# Substitutions in a minibinder against ZapA

The starting design is a 75-residue minibinder that sits against a mostly helical patch of the cell division protein ZapA from Rhodobacterales.

Target sequence: MPQVDITIGGRTFEVACETGEEPYLHAAAATLDAEAAHLSAQIGRMTEARMLLMAGLMLADRTAGLEDQLRRAAQDIASLQAALNAADQRVPQRVEVPVMPAGLQDTLADIAQRAEGLADQLEGRS

Starting design: SKDRHRALRIVALFQLLMEDGFTRESILEIMDRRIQPMSPELKEELRRAIDESDWGDAPVMQEAKELAREWLARQ

Predicted structure:
């Protein structure tokens, strides 16, 4: 059984794995190492067990947050599908000439400008 | 519940980071960057977890508790 070296938090571990599984082991190690990178200020003074525990706890929170996001995305998809199904049951009001209400273009422009500003603000916070 | 378990893991992170000598500023930065956004329900579970967990009597652990409260208030 081949042995692979993985590095997490500046520490090297030798792990046995089946032939062909090496890339998946390296990917898992890289995920933990990304969490450990946030501990760098103290990493040399931490025990190996403490470093792995903290990296693992941070990864567990990321997993829980991503599961929440996936659940919300699924709910949003279901809501949009229902709205599309309801729209398909309606007869088009006009087929020849669409009429744009007065002021709608101004309102859409204002909304777009506000959304762009908010997006810029969120990027600056990352 | 999943929210309760997540809240307890966040408490454990504050305890471990403070025990290992991270500064207040470093801990806040780490938690801001690594903890995923919290729902209002999770925030309430975290408030409860901070209040109810055993932090012990050591000054460093009481400091960790205060820091966790400060961090939660910013969320």
């Amino acid at each position: 059984m081949p042995q692979v070296d993985i590095t997490i938090g500046g520490r090297t571990f030798e792990v046995a794995c089946e032939t062909g599984e090496e890339p998946y082991l390296h990917a898992a190690a890289a995920t933990l190492d990304a969490e450990a990178a946030h501990l760098s200020a103290q990493i040399g003074r931490m025990t190996e067990a403490r470093m792995l525990l903290m990296a693992g706890l941070m990864l567990a929170d990321r997993t829980a947050g991503l599961e929440d996001q996936l659940r919300r995305a699924a709910q949003d998809i279901a809501s949009l599908q229902a709205a599309l199904n309801a729209a398909d049951q309606r007869v088009p009001q006009r087929v020849e000439v669409p009429v744009m209400p007065a002021g709608l273009q101004d309102t859409l422009a204002d909304i777009a400008q506000r959304a762009e500003g908010l997006a810029d603000q969120l990027e600056g916070r990352s | 519940s999943k929210d309760r378990h997540r809240a307890l893991r966040i408490v454990a992170l504050f305890q471990l980071l403070m025990e290992d000598g991270f500064t207040r500023e470093s801990i806040l930065e780490i938690m801001d960057r690594r903890i995923q956004p919290m729902s209002p329900e999770l925030k309430e579970e975290l408030r409860r977890a901070i209040d109810e967990s055993d932090w012990g009597d050591a000054p460093v652990m009481q400091e960790a508790k205060e820091l966790a409260r400060e961090w939660l208030a910013r969320q």

The binder's first helix lays Leu13, Leu16 and Leu17 over a hydrophobic strip formed by ZapA's Leu53, Met54, Leu57 and Met58. Salt bridges flank it, from binder Arg6 to target Asp61 and from binder Glu19 and Asp20 to target Arg50. The binder's second helix contributes Arg34, and its loops add Phe22 and Gln36.

Every structure and binding outcome here is a prediction, and nothing has been measured.

## Round 1: R33S

Binder Arg33, in the second helix, has no steady contact with ZapA. Judged against the starting design, the predicted effect of R33S on binding is an improvement.

Ser33 grazes target His38, and binder Leu16 gains contact with target Arg50. Removing a positive charge near His38 may help, though the contacts give no firm explanation. R33S enters the working design.

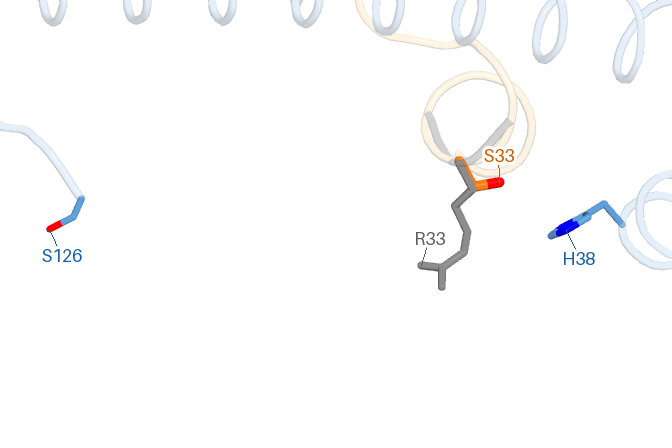
R33S beside ZapA's His38 and Ser126, with the old side chain gray, the new one orange and target residues blue. Dashes in these pictures mark polar contacts in a single prediction; a bond that most other predictions lack is treated as absent in the text.

## Round 2: Q36P

Binder Gln36 rests against target Arg62 and Gly65, while its backbone hydrogen-bonds to target Asp61. The Q36P variant is predicted to lose affinity.

Proline keeps the packing but loses the hydrogen bond, plausibly because it has no backbone NH to donate. Gln36 stays.

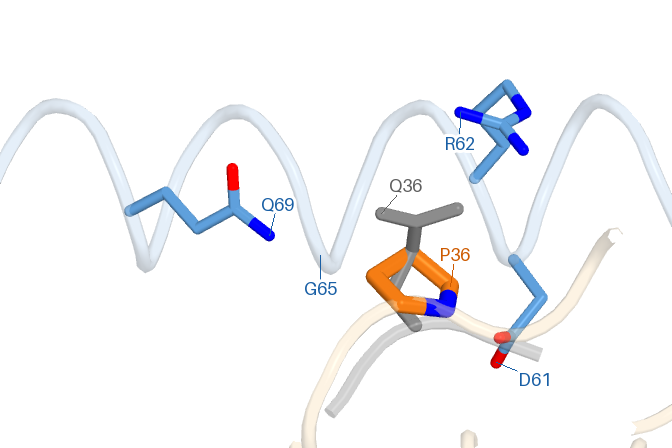
Q36P with target Asp61, Arg62, Gly65 and Gln69.

## Round 3: Q36A

Q36A trims the same loop side chain where it meets target Arg62 and Gly65. Modelled engagement of ZapA persists essentially unchanged.

Alanine gives up that packing but keeps the backbone bond to Asp61. Read alongside proline, this suggests that the bond matters more than the packing. The working design keeps Gln36.

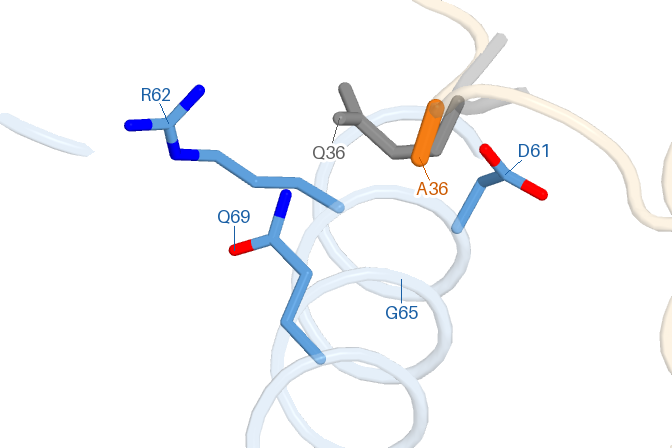
Q36A with target Asp61, Arg62, Gly65 and Gln69.

## Round 4: F22I

Binder Phe22, in the loop after the first helix, lies against target Leu39 and Gln42. With F22I, the binder is predicted to bind more weakly than the working design.

Isoleucine only brushes target Met46, and binder Gly21 loses its backbone hydrogen bond to Gln42. The larger ring probably both fills this spot and positions the loop, and it stays.

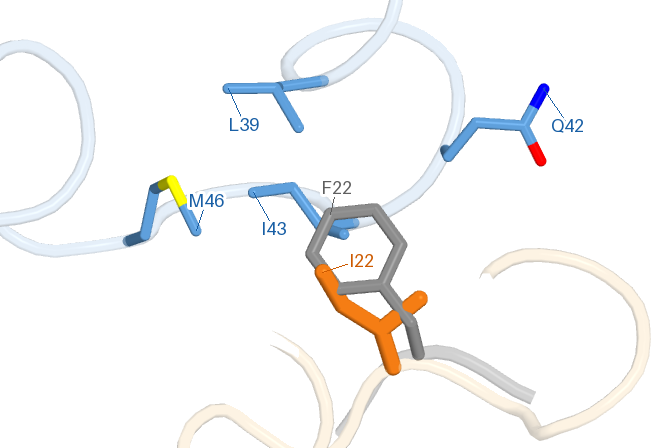
F22I with target Leu39, Gln42, Ile43 and Met46.

## Round 5: G21Q

G21Q adds a side chain to the binder loop residue whose backbone bonds to target Gln42. The variant is expected to bind about as well as the working design.

Glutamine preserves the bond and adds no contact, so its side chain appears to offer ZapA little. Gly21 remains.

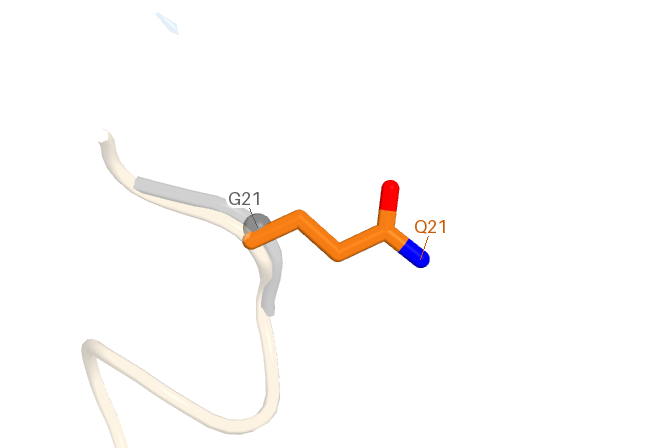
G21Q, with no target residue near enough to draw.

## Round 6: I10A

Binder Ile10, in the first helix, makes only glancing contact with target Asp61. The computed effect of I10A on binding is severely detrimental.

The variant cannot be placed reliably on ZapA, so there are no new contacts to read. Ile10 may support the binder's own fold with bulk that alanine lacks. It is retained.

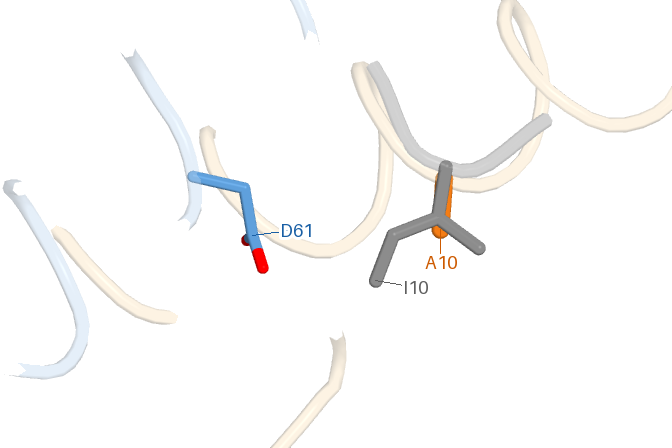
I10A with target Asp61.

## Round 7: M31F

Binder Met31 sits in the second helix without a consistent target contact. Relative to the working design, the predicted effect of M31F is a reduction in binding.

Phenylalanine finds no steady partner either, while packing is lost between binder Arg34 and target Met58, and between binder Leu16 and target Arg50. A rigid ring may shift the binder's helices. Met31 stays.

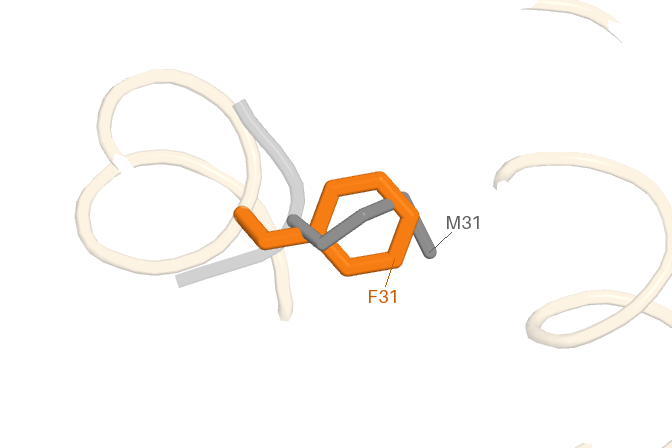
M31F, with no target residue close enough to show.

## Round 8: I30Q

Binder Ile30, also in the second helix, lightly touches target His38 and Met58. The I30Q variant suffers a large loss of predicted affinity.

No dependable bound arrangement emerges. A polar amide may disrupt hydrophobic packing where the binder's core meets the interface. The working design keeps Ile30.

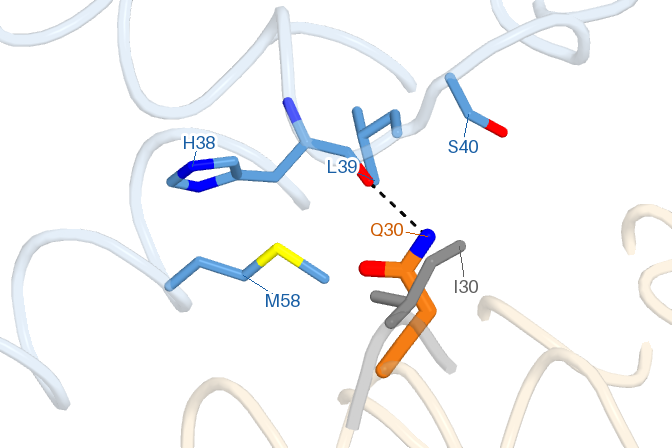
I30Q with target His38, Leu39, Ser40 and Met58.

## Round 9: L16F

Binder Leu16, in the first helix, nestles against target Arg50, Leu53 and Met54. With L16F, predicted engagement of the target holds steady.

The ring keeps those partners and reaches target Leu57, but binder Asp20 loses contact with Met54. The gain and loss may offset each other. Leu16 remains.

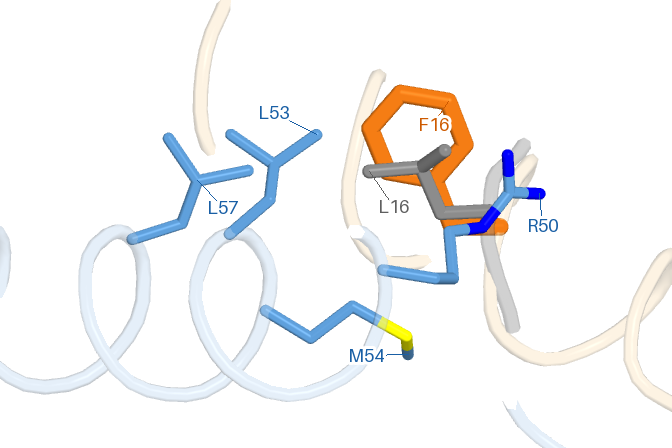
L16F with target Arg50, Leu53, Met54 and Leu57.

## Round 10: Q36D

Q36D replaces the binder loop glutamine that contacts target Asp61, Arg62 and Gly65. This binder is predicted to bind far more weakly than the working design.

Aspartate loses the backbone bond and merely skims target Arg62, Gly65, Leu66 and Gln69. Since alanine is tolerated, repulsion from Asp61 is a likelier cause than reduced size. Gln36 stays.

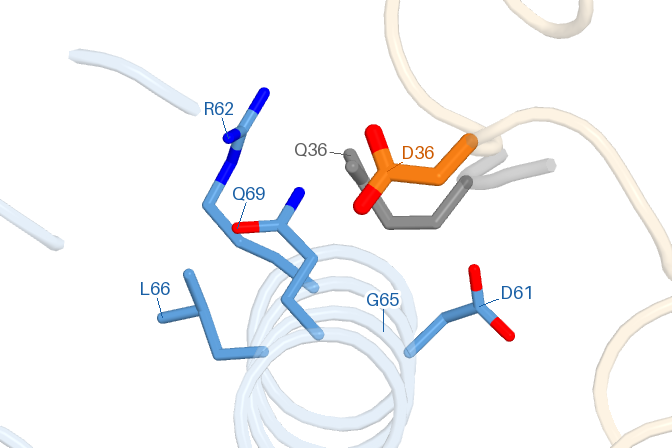
Q36D with target Asp61, Arg62, Gly65, Leu66 and Gln69.

## Round 11: L17M

Binder Leu17, in the first helix, leans on target Met54. The L17M variant is expected to bind more avidly than the working design.

Met17 itself only grazes Met54, but binder Phe22 now packs against that residue. The flexible, unbranched methionine may give the ring room to settle. L17M joins R33S in the working design.

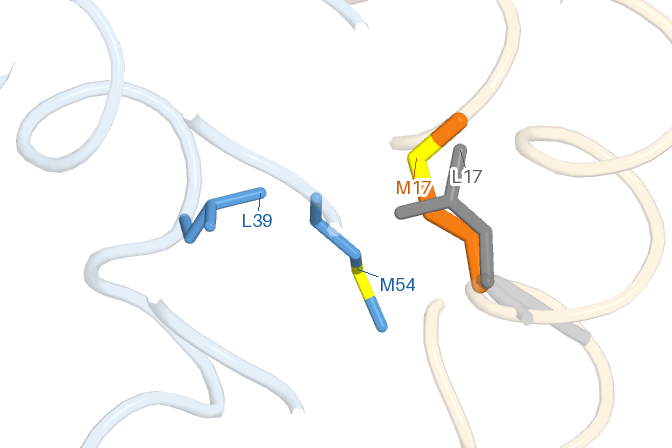
L17M with target Leu39 and Met54.

## Round 12: Q36A with Met17 present

Q36A returns on the updated design, where binder Gln36 still contacts target Asp61, Arg62 and Gly65. Its computed effect on binding is neutral.

Again only the backbone bond to Asp61 survives, supporting the idea that the glutamine side chain is dispensable. The substitution is not carried forward.

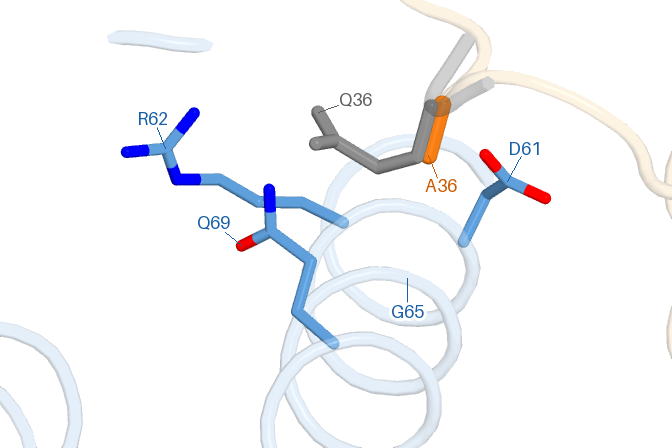
Q36A with target Asp61, Arg62, Gly65 and Gln69.

## Round 13: K2S

Binder Lys2, at the start of the first helix, lies near target Arg71, another positive residue. The K2S variant is predicted to keep its affinity.

Serine has no steady target contact, and binder Asp3 now sits near target Asp68. One repulsion may simply replace another. Lys2 stays.

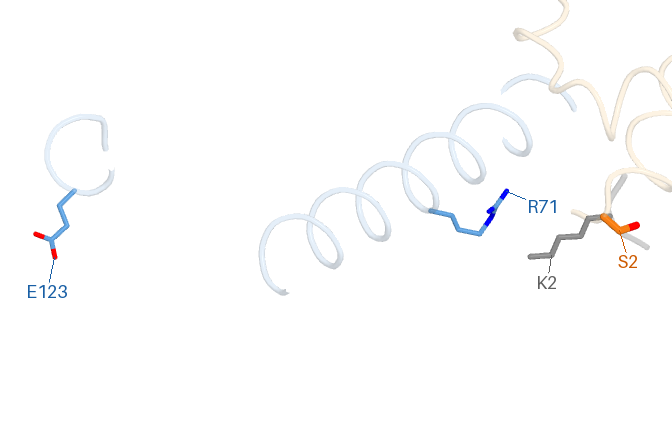
K2S with target Arg71 and Glu123.

## Round 14: L16M

In the current working design, binder Leu16 packs against target Leu53 and Met54. Modelled engagement by the L16M variant is about the same.

Methionine keeps both partners, and it and binder Asp20 gain packing with target Arg50. Binder Leu13 and Asp20 lose Met54, however, so contacts seem merely redistributed. Leu16 is retained.

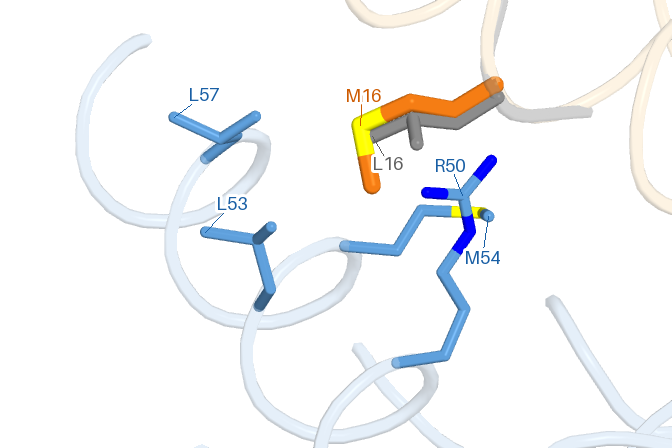
L16M with target Arg50, Leu53, Met54 and Leu57.

## Round 15: R9N

Binder Arg9, in the first helix, lies across target Leu57 and Ala60. With R9N, the binder is predicted to bind more strongly than the working design.

Asparagine touches only Leu57, and binder Asp3 approaches the like charge of target Asp68, so the contacts do not explain the gain. Perhaps a small neutral residue suits this nonpolar spot better than a charge with no target partner. R9N is carried forward.

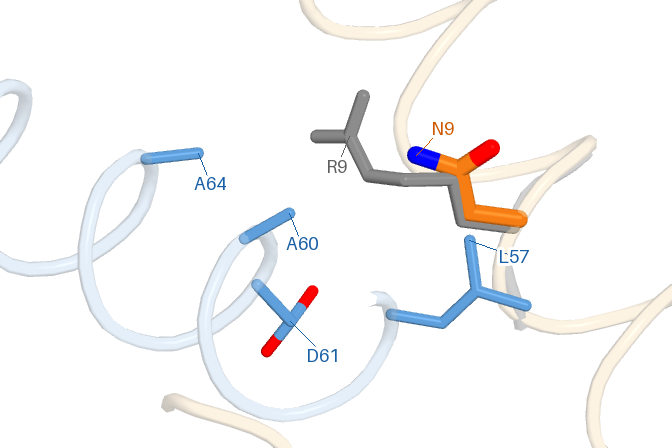
R9N with target Leu57, Ala60, Asp61 and Ala64.

## Round 16: K2R

Binder Lys2 now forms a salt bridge with target Glu67 while remaining near target Arg71. The K2R binder is computed to bind about as strongly as the working design.

Arginine loses the bridge and stays close to Arg71, suggesting that this peripheral pairing is worth little. Lys2 remains.

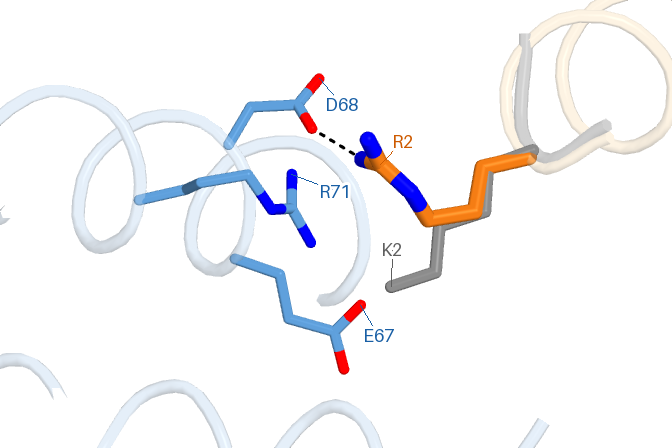
K2R with target Glu67, Asp68 and Arg71.

## Round 17: R34W

Binder Arg34, in the second helix, has several ZapA partners: it salt-bridges to Glu35, hydrogen-bonds to His38 and lies against His38 and Met58, near the like charge of Arg62. The R34W variant is expected to bind less avidly than the working design.

Tryptophan forms hydrogen bonds with target Glu35, Met58 and Arg62 and extends the packing to Asp61. Yet the salt bridge disappears and, among other shifts, binder Leu16 loses its backbone bond to target Arg50. These losses probably outweigh the additions. Arg34 stays.

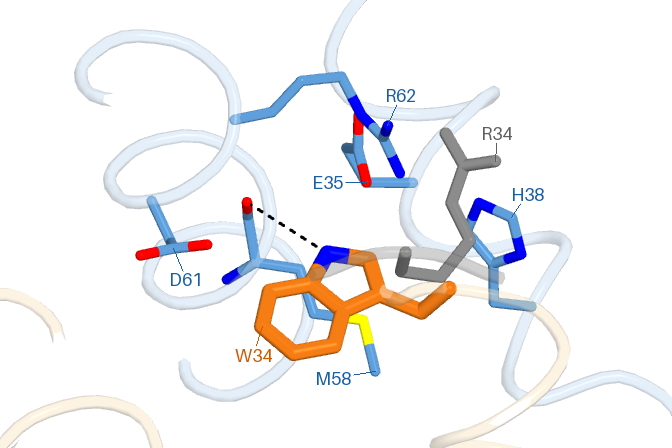
R34W with target Glu35, His38, Met58, Asp61 and Arg62.

## Round 18: L13S

Binder Leu13, midway along the first helix, contacts target Met54, Leu57 and Met58. The predicted effect of L13S on binding is strongly detrimental.

Serine reaches only Met54. Other contacts rearrange too, with binder Gly21 and Phe22 losing target Gln42 and Leu39, respectively. A small polar group likely leaves the hydrophobic strip poorly covered. Leu13 is kept.

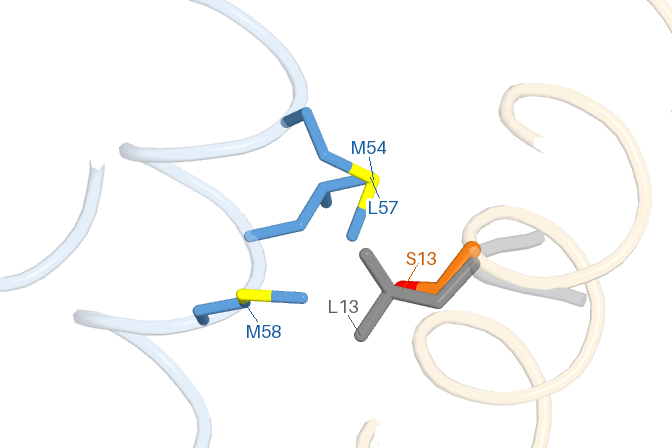
L13S with target Met54, Leu57 and Met58.

## Round 19: D20Y

Binder Asp20, ending the first helix, salt-bridges to target Arg50 and touches target Met54. Judged against the working design, the modelled effect of D20Y is a reduction in binding.

Tyrosine rests against target Arg45, Met46 and Arg50. However, Arg50 loses both salt bridges and its bond to binder Leu16's backbone, and binder Phe22 loses Met54. Packing apparently cannot replace this polar network. Asp20 stays.

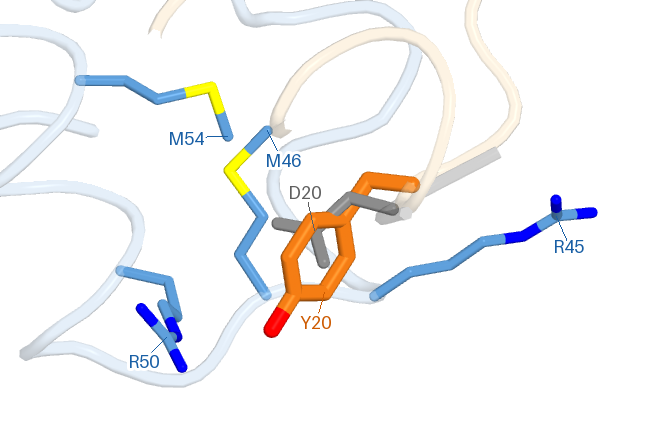
D20Y with target Arg45, Met46, Arg50 and Met54.

## The design with R9N, L17M and R33S

The best design overall combines R9N, L17M and R33S. Its predicted binding is far better than that of the starting design, and its interface is modelled with confidence.

Final sequence: SKDRHRALNIVALFQLMMEDGFTRESILEIMDSRIQPMSPELKEELRRAIDESDWGDAPVMQEAKELAREWLARQ

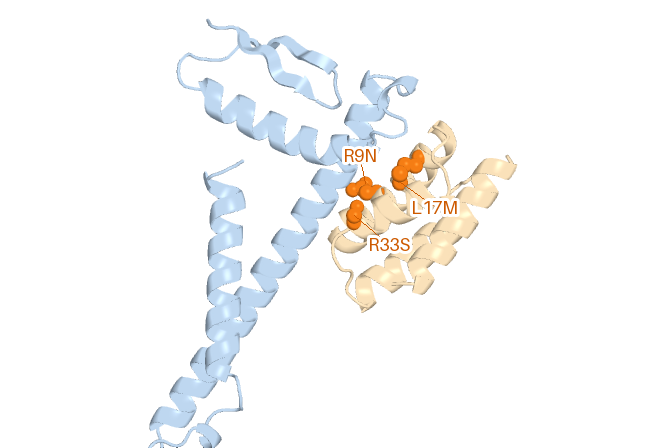
The whole final complex, with ZapA pale blue, the binder pale orange and the side chains changed by R9N, L17M and R33S as orange spheres.

## What ZapA wants from a binder

The predictions favor hydrophobic cover for ZapA's Leu53, Met54, Leu57 and Met58. On the binder, that means leucine at 13, a sizeable nonpolar residue at 16 (leucine, methionine or phenylalanine), methionine over leucine at 17, and phenylalanine at 22.

Around that center, they favor binder Asp20 facing target Arg50, binder Arg34 facing target Glu35, and a backbone at binder position 36 that can bond to target Asp61. Asparagine at binder position 9 and serine at 33 are preferred to arginine, while positions 2 and 21 tolerate the substitutions tried.

The predictions disfavor proline or aspartate at binder position 36, serine at 13, isoleucine at 22, and trading the salt bridges at 20 or 34 for aromatic bulk. They also favor keeping the binder's Ile10, Ile30 and Met31, which hardly meet ZapA but may hold the binding surface in shape.